Fitting a helical minibinder to a discoidin domain

The surface this binder covers is made mostly of loops, on a discoidin domain-containing protein from Victivallis vadensis. It offers several arginines, a glutamate, a tyrosine, some exposed backbone and a few nonpolar side chains. The binder, 67 residues long, lays two helices across it. All structures and outcomes here are computed, and none has been measured.

Target sequence: MKRTLFPAVLAASSLGLIAAGPAAAPAENLALGKNVSASTVESERLRAENAVDGKTNTRWQAKYYDNQWFTVDLGKPCAVGRVVLIWGSSAAKEFKIELSNDNKTWKEAFARKDGKLEMGKESFTFAPQEARYVRMNGRTRVGRAGFSIVEFEIYEK

Starting binder: SEEVRRAFRELLAVSNRVFDAFGARRAEIYRVHGGDPELLRRLDEELHAASDAIEAMFAVLRELKEQ

Every edit is made in the binder. Each design is built on the reference, the best design so far, and compared with it. The starting binder holds that role until another replaces it.

The first design changes Asn16 to Leu and Asp52 to Tyr, and predicted binding is sharply reduced. Asn16, on the first helix, hydrogen bonds to the backbone of the target's Arg144. Asp52, on the second, forms salt bridges with the target's Arg45 and Arg59. Leucine cannot hydrogen bond and tyrosine lacks the charge, but the new design has no reliable placement, so the two effects cannot be separated.

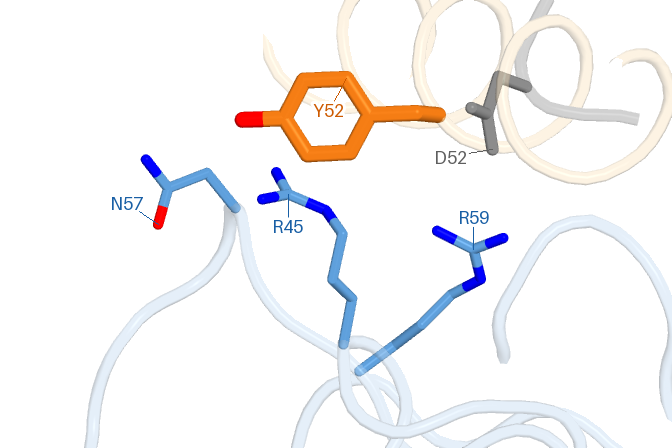
Asp52 to Tyr near the target's Arg45, Asn57 and Arg59, with the old side chain gray, the new one orange and target residues blue. These views use one predicted model apiece and draw its polar contacts as dashes; the description keeps to bonds found in a majority of the models.

With Asn16 to Gln, computed binding goes down. Glutamine keeps the hydrogen bond to the backbone of the target's Arg144 but no longer rests against that residue. The amide chemistry is the same, so the extra length probably spoils the fit.

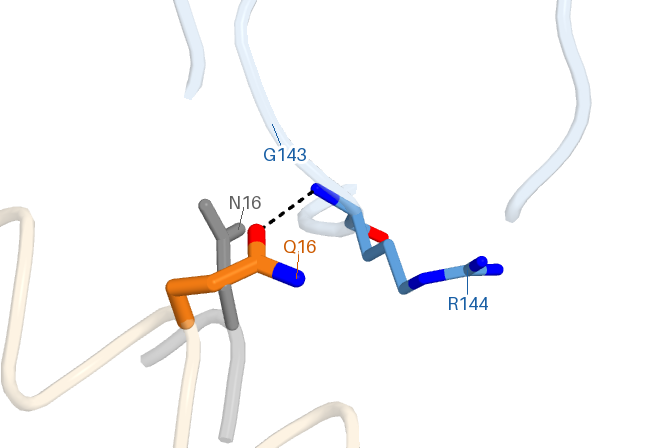
Asn16 to Gln beside the target's Gly143 and Arg144.

Glu55 to Lys comes out far behind in the prediction. This second-helix glutamate forms a salt bridge with the target's Arg59, lies against Gly88, and hydrogen bonds to both the side chain and backbone of Ser89. No dependable bound structure emerges with lysine, whose positive charge would likely repel the arginine.

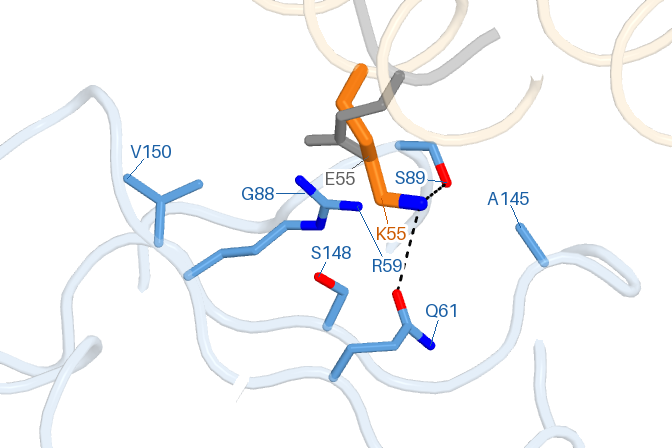
Glu55 to Lys among target residues including Arg59, Gly88 and Ser89.

Combining Phe19 to Gln with Glu55 to Trp reduces predicted binding. On the first helix, Gln19 still touches the target's Tyr64, Arg144 and Ala145, though without an aromatic ring. Trp55 leans on the target's Asn57 and Arg59, giving up the salt bridge and the bonds to Ser89. A new hydrogen bond from the binder's Ser51 to Tyr64 apparently cannot compensate.

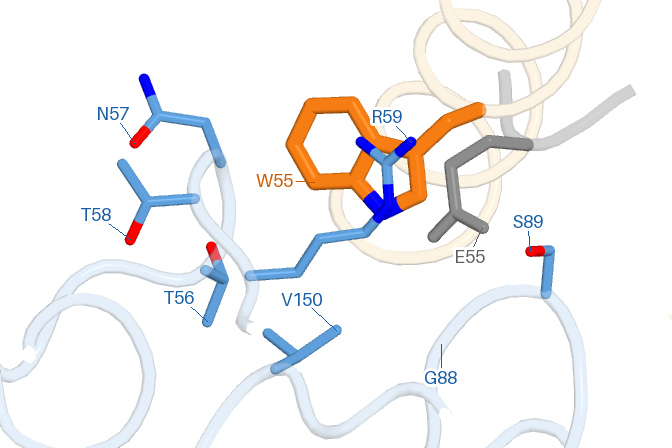
Glu55 to Trp near the target's Asn57, Arg59 and Ser89.

A design with Asp52 to Tyr and Arg62 to Tyr scores far below the reference in predicted binding, and its position on the target is uncertain. It removes Asp52's salt bridges and the arginine that, further along the second helix, hydrogen bonds to the backbone of the target's Trp87. Either edit could be responsible.

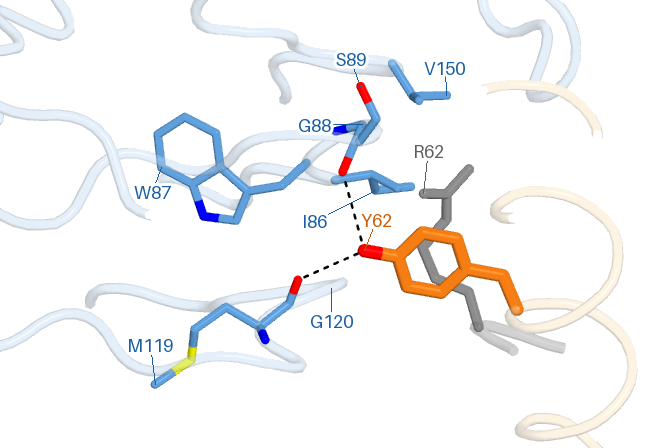
Arg62 to Tyr near the target's Ile86, Trp87 and Gly88.

When Asp20 to Gln is made on the first helix, predicted affinity decreases. Both side chains lie against the target's Arg144, but only aspartate forms a salt bridge with it. That points to the charge as the useful feature.

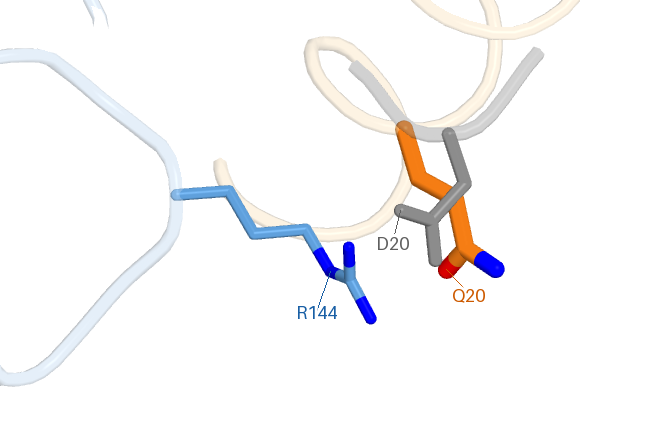
Asp20 to Gln beside the target's Arg144.

Asp52 to Asn with Glu55 to Met comes out behind in the prediction. Asn52 holds the target's Arg59 by a hydrogen bond alone, and Met55 keeps the packing but none of glutamate's polar bonds. The binder's His48 also loses its hydrogen bond to the target's Glu42. Neutral side chains seem a poor match for this arginine-rich spot.

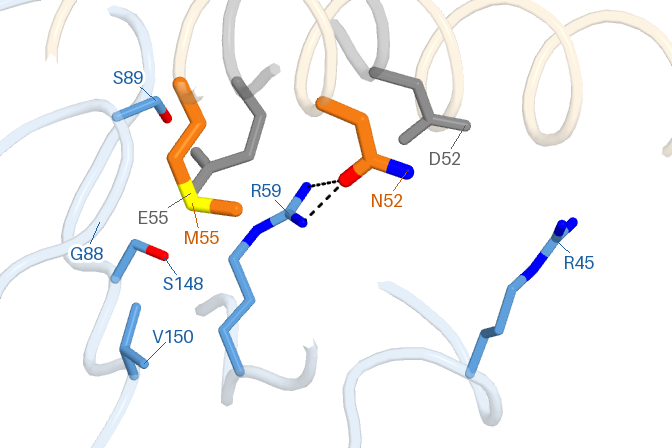
Asp52 to Asn and Glu55 to Met near the target's Arg45, Arg59 and Ser89.

Computed binding goes down with His48 to Arg. The histidine, on the second helix, hydrogen bonds to the target's Glu42. Arginine might look like a natural partner for that glutamate, yet it only grazes the target's Ser43 and Arg45, perhaps because it is too long for the gap.

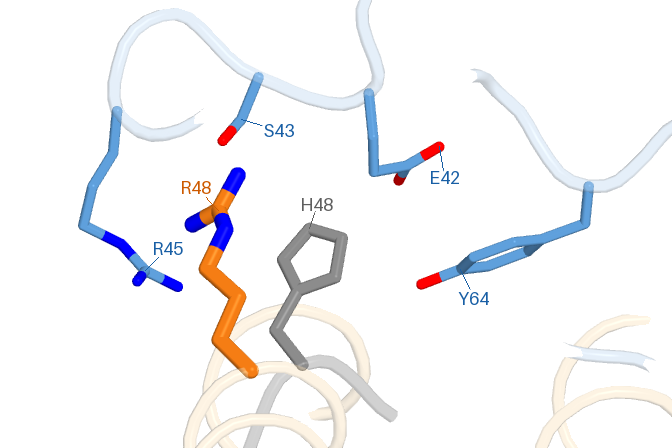
His48 to Arg near the target's Glu42, Ser43 and Arg45.

For Asn16 to Asp with Phe58 to Met, predicted binding is reduced. Asp16 makes no lasting contact, plausibly because a charged carboxylate cannot donate a hydrogen bond as the amide can. On the second helix, Met58 still touches the target's Ser89 but loses phenylalanine's contact with Leu117. Both edits may contribute.

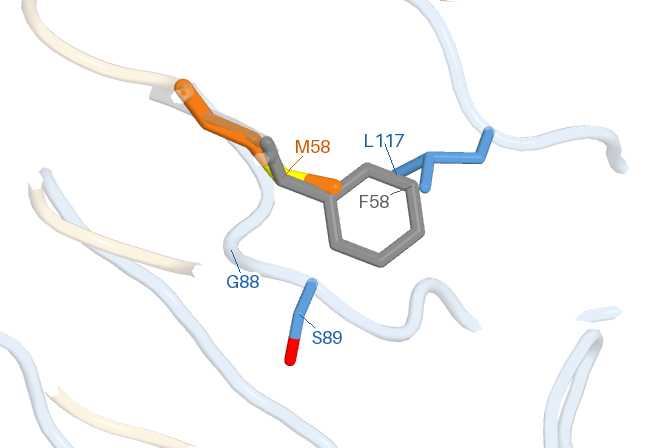
Phe58 to Met near the target's Gly88, Ser89 and Leu117.

Leu47 to Arg leaves predicted binding essentially unchanged, and the edit is not kept. This second-helix position sits against the target's Tyr64 with either side chain, and arginine adds a salt bridge to the target's Glu42. The contacts do not explain why that brings no gain.

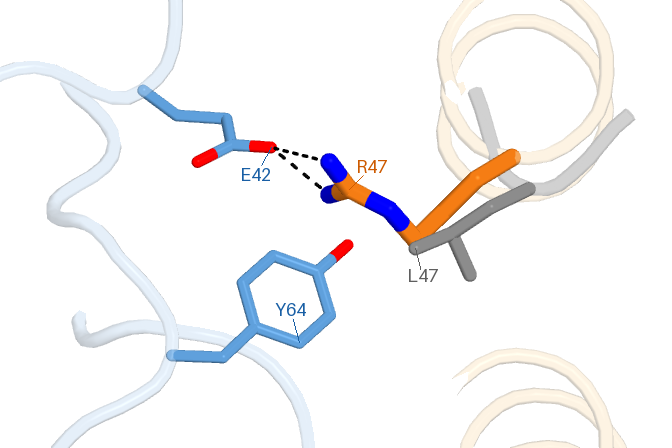
Leu47 to Arg beside the target's Glu42 and Tyr64.

Predicted affinity decreases when Asn16 to Gln is paired with Lys65 to Phe. This time Gln16 has no stable hold on the target. Near the end of the second helix, Phe65 touches the target's Met119 but cannot make lysine's hydrogen bonds to the backbone of Glu118 and Met119. Since Gln16 already falls behind alone, the effect of Phe65 is unclear.

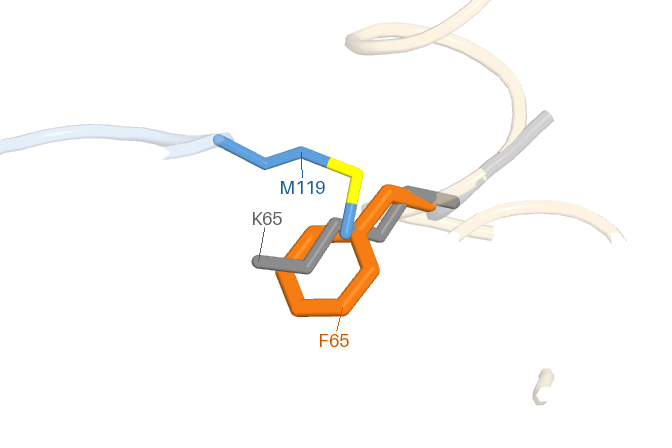
Lys65 to Phe beside the target's Met119, with the old binder laid onto the new pose.

Leu47 to Arg with Ser51 to Asp comes out ahead in the prediction and becomes the reference. Ser51, on the second helix, only brushes the target's Arg59, whereas aspartate forms a salt bridge with it and hydrogen bonds to the target's Gln61 and Tyr64. Arg47 pairs with Glu42 and also hydrogen bonds to Tyr64. Because Arg47 alone makes little difference, the gain probably comes from Asp51, either by itself or in partnership with the arginine.

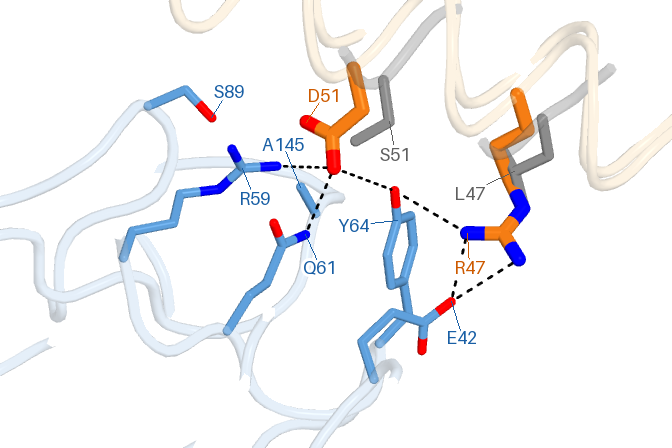
Ser51 to Asp and Leu47 to Arg near the target's Glu42, Arg59, Gln61 and Tyr64.

Asn16 to Glu scores below this new reference in predicted binding. Glutamate makes only faint contact with the target's Val142, Gly143 and Arg144, and the backbone hydrogen bond is gone. The binder's Asp20 also stops packing against Arg144. Despite the arginine nearby, this position appears to need a short hydrogen bond donor more than a negative charge.

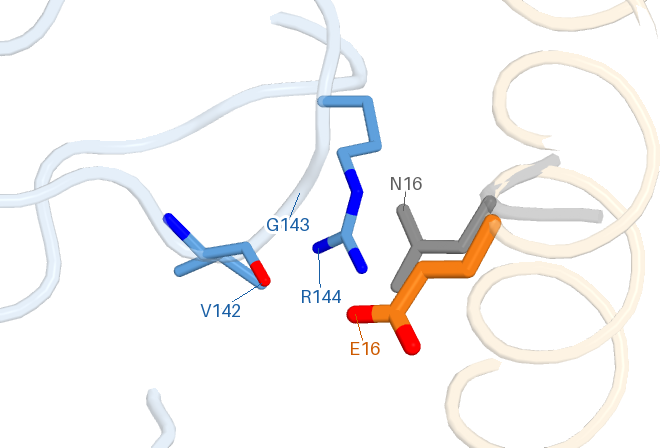
Asn16 to Glu beside the target's Val142, Gly143 and Arg144.

With Phe8 to Met, computed binding goes up, and this design takes over as the reference. By now position 8, early in the first helix, rests on the target's Met119, and it does so with either side chain. The contacts do not account for the gain, though a flexible methionine may settle there more easily than a rigid ring.

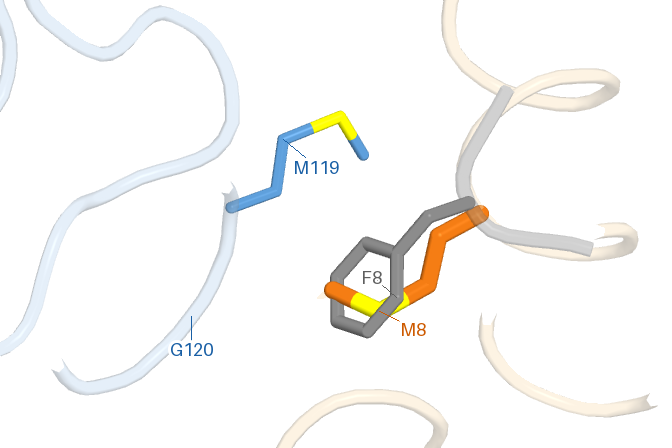
Phe8 to Met beside the target's Met119 and Gly120.

Arg62 to Tyr, now made alone, causes a large decrease in predicted affinity. Arginine lies along the target's Ile86 and Gly120 and bonds to the backbone of Trp87. Tyrosine bonds to the backbone of Gly88 instead and touches Met119 and Gly120. Further away, the binder's His48 lets go of the target's Glu42 and Asp51 loses its salt bridge, suggesting that the ring shifts the whole helix.

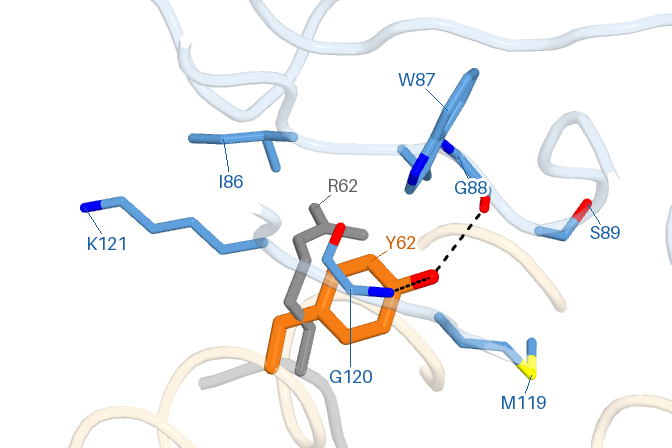
Arg62 to Tyr near the target's Ile86, Trp87, Gly88, Met119 and Gly120.

Predicted binding is reduced by Arg47 to Ile. Isoleucine keeps the contact with the target's Tyr64 but cannot form the salt bridge to Glu42. Leucine and arginine were about equal here earlier, so the bridge may matter more alongside Asp51, or isoleucine's branched shape may fit less well.

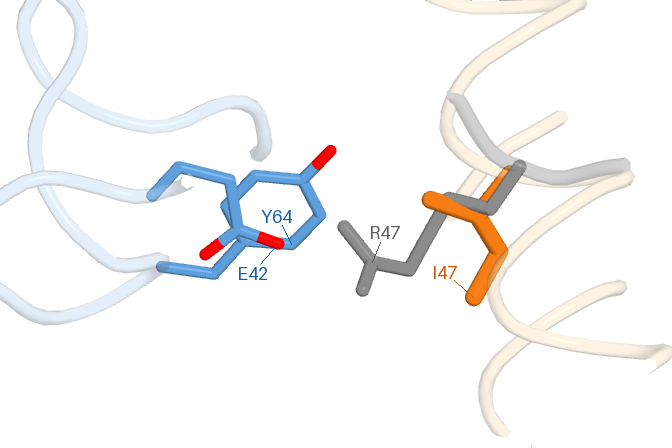
Arg47 to Ile beside the target's Glu42 and Tyr64.

A design with Phe19 to Asp and Asp51 to Asn comes out behind in the prediction. Asp19 gains a hydrogen bond to the target's Tyr64 but no longer reaches Arg144 or Ala145. Asn51 loses the salt bridge and hydrogen bonds, and just skims the target's Arg59 and Tyr64. Either loss could explain the result.

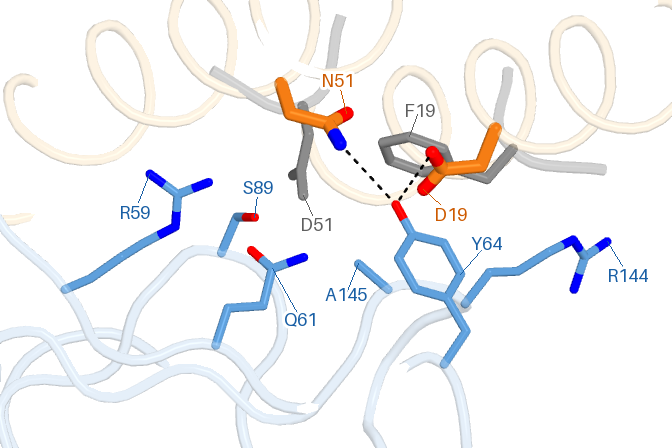
Asp51 to Asn and Phe19 to Asp near the target's Arg59, Gln61, Tyr64 and Arg144.

With Asn16 to Ser and Arg47 to Trp, computed binding goes down steeply. Serine hardly reaches the target's Arg144. Tryptophan touches and hydrogen bonds to the target's Tyr64, but gives up the salt bridge to Glu42. The binder's His48 also loses Glu42, and Asp51 loses the target's Gln61, so the pair seems to loosen both helices.

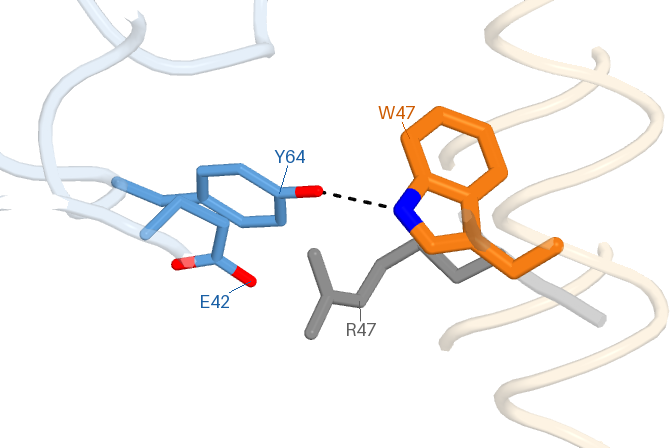
Arg47 to Trp beside the target's Glu42 and Tyr64.

The best design overall carries Phe8 to Met, Leu47 to Arg and Ser51 to Asp. Its predicted binding is far above that of the starting binder, and its interface is modelled with confidence.

Final binder: SEEVRRAMRELLAVSNRVFDAFGARRAEIYRVHGGDPELLRRLDEERHAADDAIEAMFAVLRELKEQ

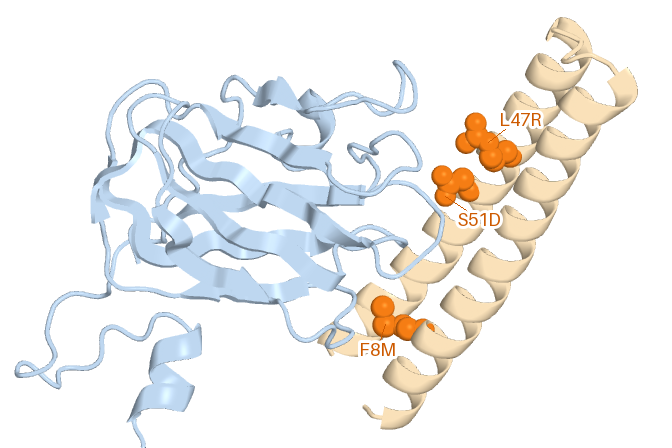
The final complex, with the target pale blue, the binder pale orange and the side chains that differ from the start as orange spheres.

Against this target, the predictions favor an acidic stripe on the binder's second helix. Asp51 and Asp52 pair with the target's Arg59, Asp52 also reaches Arg45, and Glu55 hydrogen bonds to Ser89. Beside them, the binder's Arg47 and His48 hold the target's Glu42, while further along Arg62 and Lys65 bond to exposed target backbone. On the first helix, the target's Arg144 is best met by a short amide at position 16 and an acid at 20.

The favored nonpolar contacts are the binder's Met8 on the target's Met119, supported by Leu12 and Phe58, and its Phe19 against the target's Tyr64, Arg144 and Ala145. The evidence for Phe19, Asp52, Phe58 and Lys65 is less direct, since they are only ever changed alongside another residue. The predictions argue against neutralizing the acids, placing a positive charge at 55, putting tyrosine at 62, or lengthening the side chains at 16 and 48.